# A nanobody against a cyanobacterial MpsC domain

The surface we are looking at joins charged helical side chains to a patch of valines, prolines and alanines. It belongs to the Na+-translocating membrane potential-generating system MpsC domain-containing protein from Cyanobacteriota, and a nanobody covers it with CDR loops and framework.

Here is the target: MEIPKPTKGQLERNLSQRIQGLYRSYLESQPAEVACQIFDNKIAIVLDNFMTRPVQLLAEQGKRELAQQVRFNLNKALEPQLKALIEEVVGVPVIDWLSDAKLESGHIGTIAILAATPELGQEASTTAVKSEKAIADGDE

Here is the starting nanobody: QVQLVESGGALVQPGGSLRLSCAASGFTISGKYMRWYRQAPGKEREWVAGMSSDRLVTSYEDSVKGRFTISRDDARNTVYLQMNSLKPEDTAVYYCNVAELGSYWGQGTQVTVSS

The two are predicted to dock like this:
């Protein structure tokens, strides 16, 4: 029995949920939102309103530069686990990682580059219509 | 003791097929991202195929797509690579790997495709 491949959207939601779990597990804090979008061999990941309590306290005391340095280094420390998580979910190695964080907005933005495009389940598209023959044309 | 043992490599003619096996012991493959690599003489080890930890996503390096199929049997703790339409360029030692074992690599299994 064949297990159906996930659609792009299903995989993106799985990544978002797993990333929130990772932050909860390692930092006892999680982003308010995680947005993931897979395109070609790349994944865009945006985290909203992520701040640990120590970082938040520093920012509230007006120590903005220190708060940003701590936040940046915490994110850097999690990179190996984030890469491993992504690879586990998408089944493809991560070969490059471009990430930055902005204290004022609370956003962390990342582009992960993959070794190949993950094989995904069929979505309604013009490409799928061209390639698929079995059911659309019946007994031919 | 943690171990990955590859087997099934052989000498085959172009166009032939082989099925490689990777038996894991000392840990369970269930829930893990399992992957195959290969290393041709004089070249770096390269990723060939992968299967996500939930087994729902498979991916392949472009040159093997459509010819190779990764599969796994979690109950037997074994990963497979079905290789069809083999070409001389597929000649290499093949390894399975799991990222959690870091730089661990087994002995590999030799696949040789020649006339």
């Amino acid at each position: 029995m064949e297990i159906p491949k996930p659609t792009k959207g299903q995989l993106e939601r799985n990544l978002s949920q797993r990333i929130q779990g990772l932050y909860r597990s390692y930092l006892e804090s999680q982003p308010a939102e995680v947005a993931c979008q897979i395109f070609d061999n790349k994944i865009a990941i945006v985290l909203d309103n992520f701040m640990t309590r120590p970082v938040q306290l520093l920012a509230e005391q007006g120590k903005r530069e220190l708060a940003q340095q701590v936040r940046f280094n915490l994110n850097k420390a999690l990179e190996p686990q984030l890469k491993a998580l992504i690879e586990e979910v998408v089944g493809v190695p991560v070969i490059d990682w471009l990430s930055d964080a902005k204290l004022e907005s609370g956003h962390i933005g990342t582009i992960a580059i993959l070794a190949a495009t993950p094989e995904l389940g069929q979505e309604a598209s013009t490409t799928a219509v061209k390639s698929e023959k079995a059911i659309a044309d019946g007994d031919e | 003791q943690v171990q990955l043992v590859e087997s099934g490599g052989a000498l085959v003619q172009p166009g032939g097929s082989l099925r490689l096996s990777c038996a894991a012991s000392g840990f369970t493959i269930s829930g893990k991202y399992m992957r195959w690599y290969r290393q041709a003489p004089g070249k770096e080890r390269e990723w060939v195929a992968g299967m996500s930890s939930d087994r729902l996503v498979t991916s392949y390096e472009d040159s093997v797509k459509g010819r190779f199929t990764i599969s796994r049997d979690d109950a037997r703790n074994t990963v497979y690579l079905q290789m069809n339409s083999l070409k001389p360029e597929d000649t290499a030692v093949y390894y399975c790997n799991v990222a959690e074992l870091g730089s661990y690599w087994g002995q590999g299994t030799q696949v040789t495709v020649s006339s």

Numbering is sequential along each chain, not by an antibody scheme. Every structure and binding outcome here is computed, not measured.

At the start, the binder's CDR1 meets the target around Glu87 and Glu88. CDR2 reaches from there to the target's N-terminal segment and Glu119, while framework Trp47 rests on the nonpolar patch. We compare each candidate with the working design, the best one so far.

## Y33T

Y33T is predicted to be about neutral for binding. In CDR1, Tyr33 lies against the target's Glu87, Glu88, Gly91 and Val92, whereas threonine only grazes the glutamates. The ring's packing seems dispensable here, but with nothing gained, tyrosine stays.

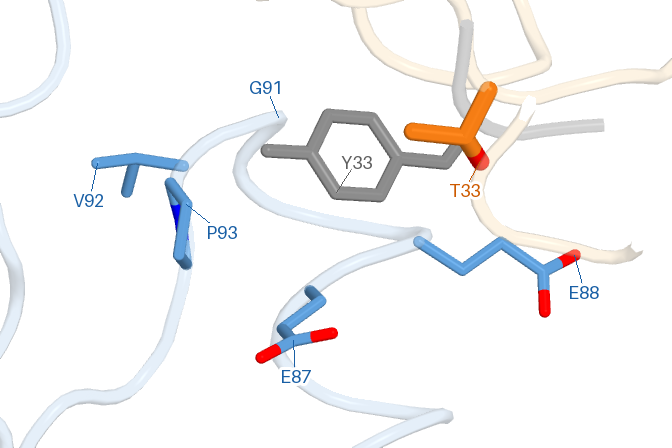
Y33T, with the old side chain gray, the new one orange, and target Glu87, Glu88, Gly91 and Val92 blue. Here and below, any dashes link polar atoms that lie close in one sampled model; the discussion ignores those that don't recur across predictions.

## S53D

Modelling S53D suggests better binding to the target. Ser53 in CDR2 makes a backbone-to-backbone hydrogen bond with target Glu88. Aspartate keeps it, packs against that residue and adds a salt bridge to target Arg18. The attraction presumably outweighs the like charge nearby on Glu88, and Asp53 enters the working design.

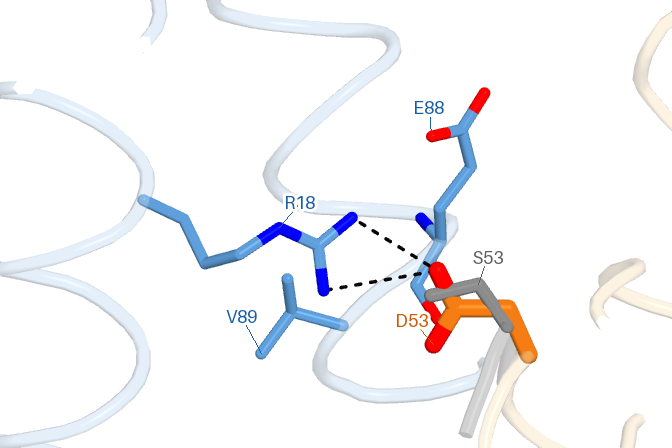
S53D beside target Arg18, Glu88 and Val89.

## Y33H + D53N

Here's what Y33H + D53N does to this binder: it sharply lowers predicted affinity. Histidine puts a smaller, more polar ring in CDR1, and asparagine removes the charge that pairs with target Arg18. Losing that bridge may contribute, but the candidate cannot be placed reliably, and we cannot separate the replacements.

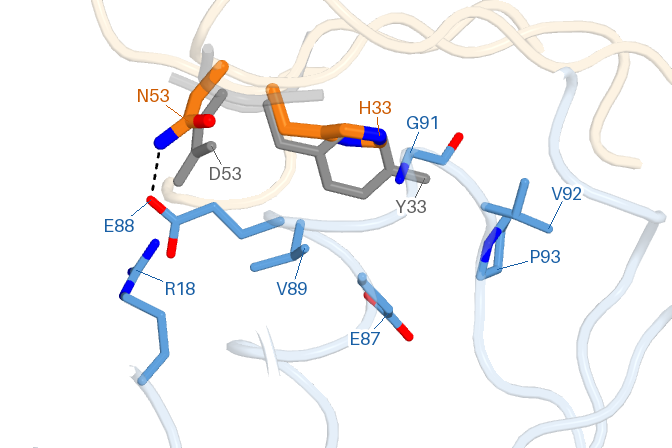
Y33H + D53N near target Arg18, Glu87, Glu88 and Val92.

## S52A

Swapped into the working design, S52A greatly impairs predicted binding. Ser52, in CDR2, only brushes the target from Glu88 to Gly91, yet without its hydroxyl no dependable binding mode emerges. Such light contacts do not explain the loss; perhaps the hydroxyl helps shape the loop.

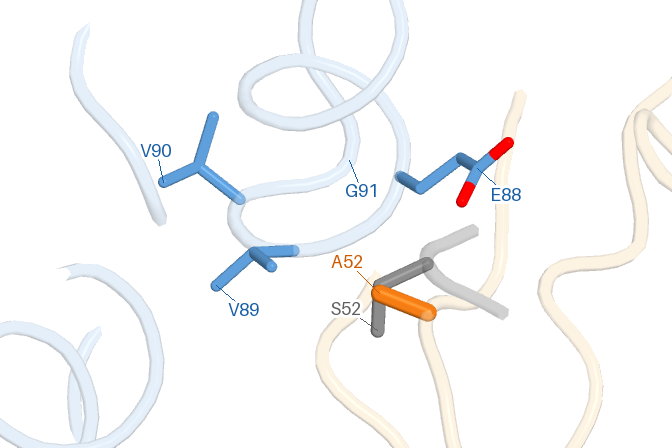
S52A facing target Glu88 through Gly91.

## R35Y

R35Y is predicted to be strongly unfavorable for binding. Arg35 in CDR1 forms a salt bridge with target Glu87 in the starting design, but hardly reaches it in the working design. With tyrosine, the binder's placement is uncertain. A rigid, uncharged ring may suit this acidic neighborhood poorly.

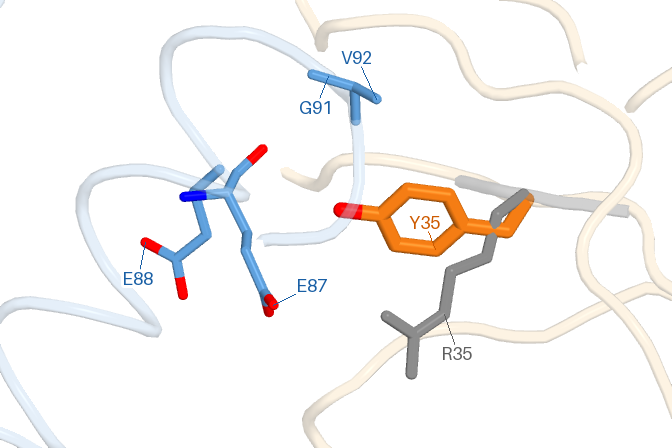
R35Y laid onto the earlier pose, near target Glu87, Glu88, Gly91 and Val92.

## T58H

The prediction for T58H suggests much poorer binding. Thr58 in CDR2 holds target Glu119 through backbone pairing and a further hydrogen bond. Histidine yields no trustworthy arrangement, possibly because its larger ring cannot reproduce that close geometry.

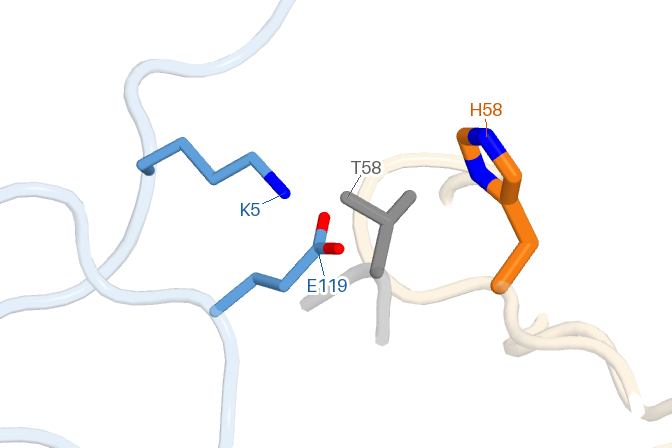
T58H beside target Lys5 and Glu119.

## Y33F + S52T

As for Y33F + S52T, it lowers predicted affinity. The CDR1 ring lying on target Glu87 and Val92 loses its hydroxyl, while binder position 52 keeps a hydroxyl and gains a methyl group near target Gly91. The new contacts are uncertain, and neither replacement can take the blame alone.

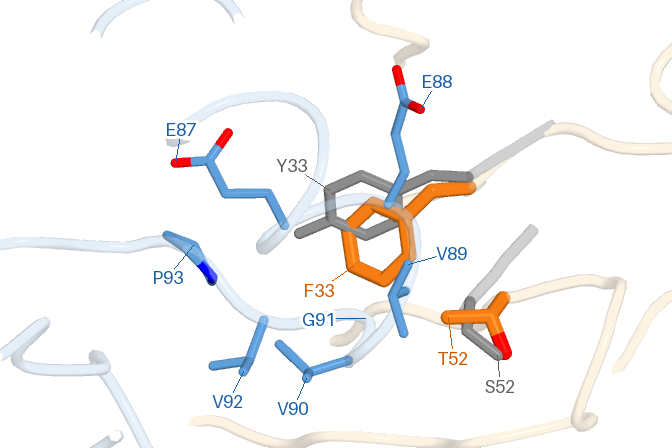
Y33F + S52T laid onto the earlier pose, along target Glu87 through Pro93.

## S52V

In the working design, S52V severely weakens modelled binding. A branched, nonpolar group replaces the serine that skims the end of the target's helix, and no convincing complex results. Bulk may matter, but alanine also fares badly, so the missing hydroxyl is the likelier common cause.

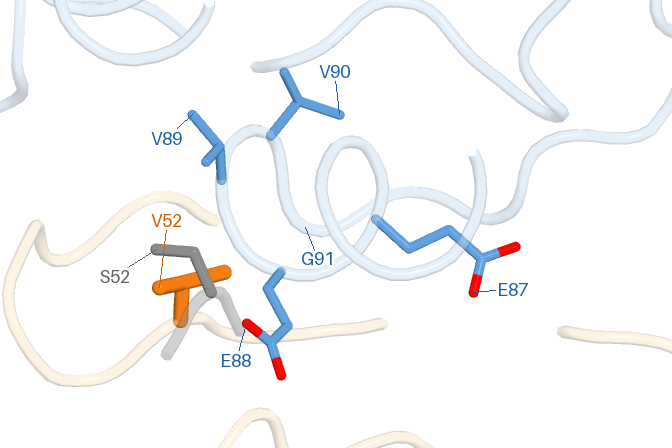
S52V beside target Glu87 through Gly91.

## V57Y

V57Y is computed to be highly unfavorable for binding. Val57 in CDR2 nestles among the target's Pro6, Leu11, Val90 and Pro118. Tyrosine leaves the docking unresolved, and I infer that it is too large for this nonpolar hollow.

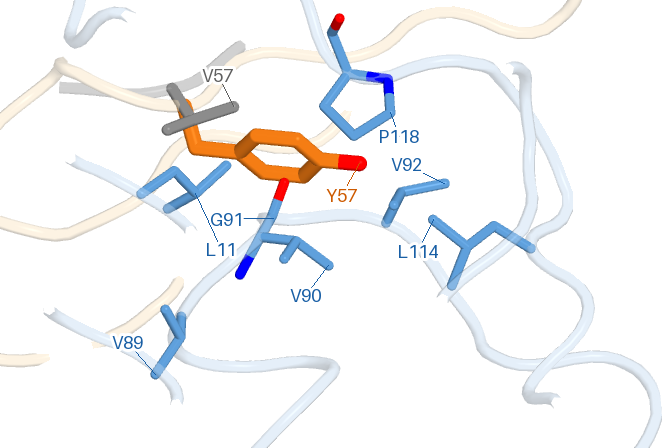
V57Y laid onto the earlier pose, among target Leu11, Val90, Leu114 and Pro118.

## M51Q

Modelling M51Q points to far poorer binding. Met51 in CDR2 makes only glancing contact with target Gly91, and the glutamine candidate has no reliable placement. The contacts offer no explanation, though methionine may support the loop from within the nanobody.

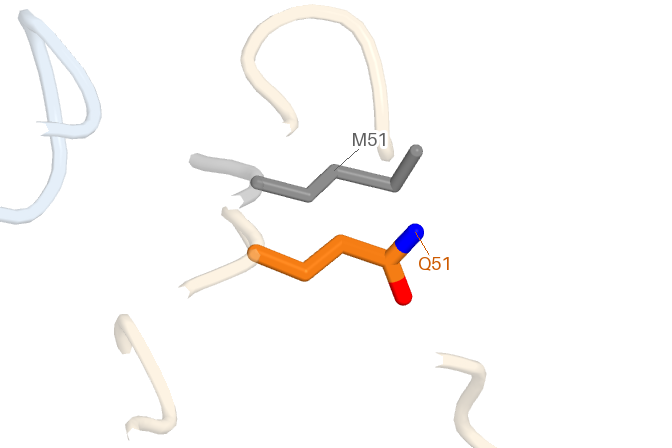
M51Q, with no target residue close enough to draw.

## S59A

Here's what S59A does: it raises predicted affinity. This CDR2 position sits against target Val92 both before and after. The partner is unchanged, but a methyl group plausibly suits that greasy neighbor better than a hydroxyl does. We carry Ala59 forward with Asp53.

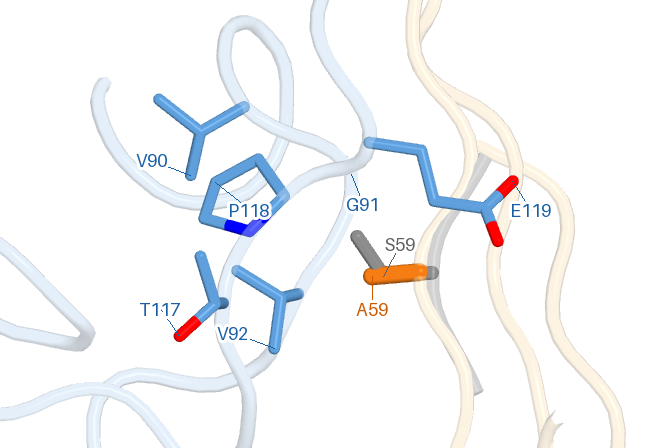
S59A near target Val92, Pro118 and Glu119.

## V57F + A59S

Introduced into the working design, V57F + A59S greatly impairs predicted binding. Serine returns beside target Val92, a ring replaces the valine tucked against target Leu11 and Val90, and the complex becomes uncertain. The reversal gives up a gain, but earlier designs dock with Ser59, so crowding by Phe57 probably adds to the damage.

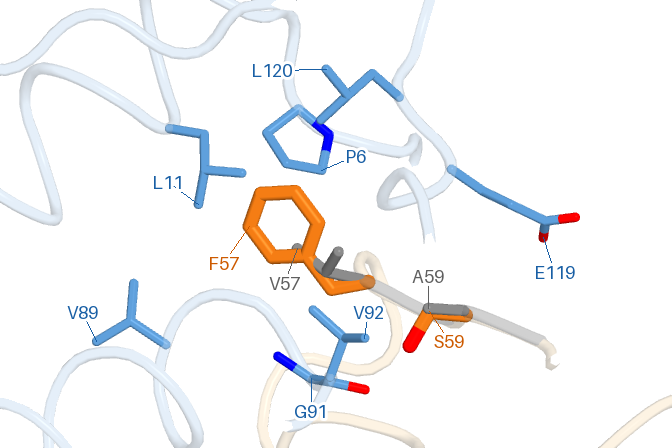
V57F + A59S laid onto the earlier pose, near target Pro6, Leu11, Val92 and Glu119.

## S52R

S52R is expected to be very unfavorable for binding. Although the binder's serine lies near target Glu88, offering a positive charge produces no credible binding mode. Arginine, like alanine and valine, lacks the small hydroxyl group this position seems to need.

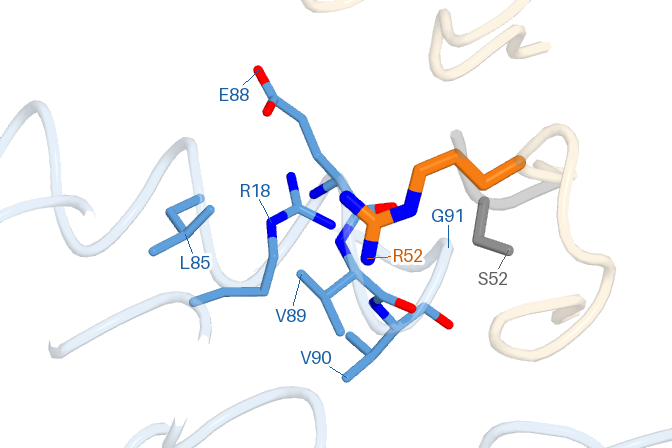
S52R laid onto the earlier pose, near target Arg18, Leu85 and Glu88 through Gly91.

## R55G + E100K

The calculation for R55G + E100K suggests better binding. In CDR2, Arg55 only brushes target Ile3, and glycine has no lasting contact. In CDR3, Glu100 has no steady partner, whereas lysine forms a salt bridge with target Glu88. Elsewhere, binder Tyr33 gains a hydrogen bond to the backbone of target Val92, and binder Leu56 lets go of target Pro6.

Charge complementarity is an appealing explanation, but neither replacement is tested alone. Both join the working design.

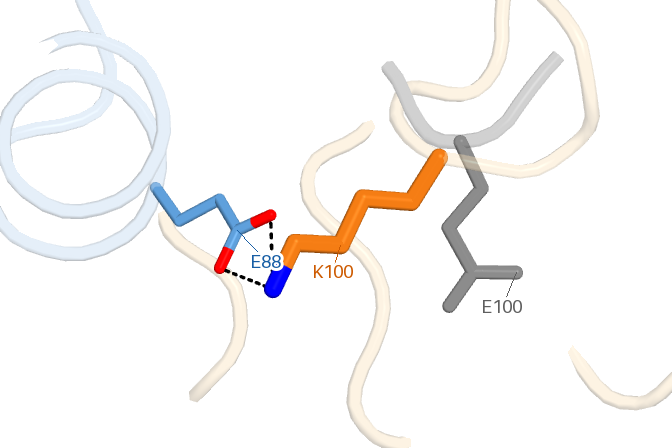
E100K beside target Glu88.

## R35F + G50F

Turning to R35F + G50F, we see predicted affinity fall steeply. Arg35 in CDR1 lightly touches target Glu87, as Gly50 in CDR2 does target Gly91. With phenylalanines there, the binder's position is in doubt. The rings may crowd the interface, though their shares are unknown.

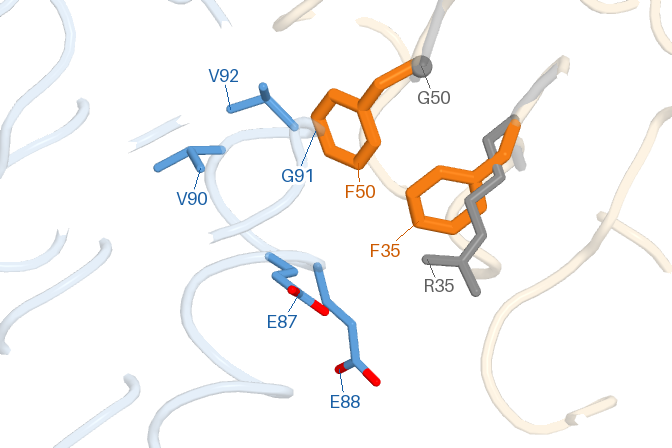
R35F + G50F laid onto the earlier pose, near target Glu87, Gly91 and Val92.

## S52A, revisited

Swapped into the current working design, S52A again greatly impairs predicted binding. This time we can read the contacts. Alanine still grazes target Glu88 and Gly91, but no longer Val89 or Val90. Binder Asp53 loses its backbone hydrogen bond and packing with target Glu88, and binder Tyr33 loses its hydrogen bond to target Val92. Binder Arg35 regains its salt bridge to target Glu87, which does not compensate. Ser52 appears to position its neighbors, and it stays.

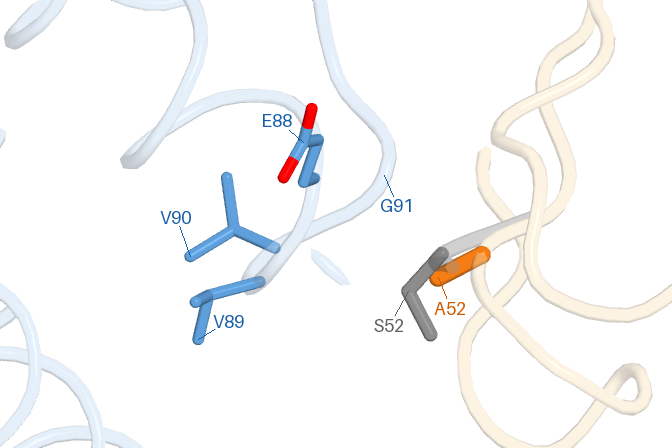
S52A alongside target Glu88, Val89, Val90 and Gly91.

## S53D + R55G + S59A + E100K

The best design carries these four replacements. It is predicted to bind far better than the start, and its interface is modelled with confidence.

Here is its sequence: QVQLVESGGALVQPGGSLRLSCAASGFTISGKYMRWYRQAPGKEREWVAGMSDDGLVTAYEDSVKGRFTISRDDARNTVYLQMNSLKPEDTAVYYCNVAKLGSYWGQGTQVTVSS

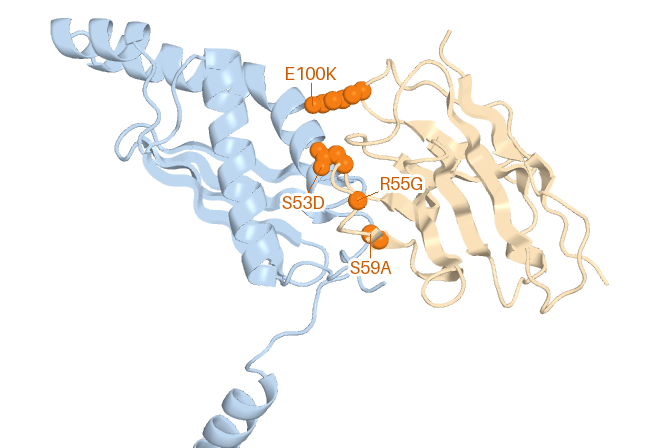
The final complex, with the target pale blue, the binder pale orange and the side chains that differ from the start as orange spheres.

So what does this target want? The predictions favor a closely fitted nonpolar contact: binder Trp47 over target Val92, Pro93, Ala115 and Ala116, a compact Val57 in its hollow, and a small Ala59 against target Val92. Binder Tyr33 also packs on and hydrogen-bonds to that valine, although threonine does about as well in the starting design.

Around this center, they favor matched polar groups. Binder Asp53 pairs with target Arg18, and binder Lys100, tested only with Gly55, pairs with target Glu88. Binder Thr58 hydrogen-bonds to target Glu119, with framework Tyr60 alongside.

Within the binder, the predictions argue against aromatic rings at positions 35, 57 and 58, and possibly 50. They also favor keeping Met51 and Ser52, which hardly touch the target yet may hold CDR2 in the shape its contacts require.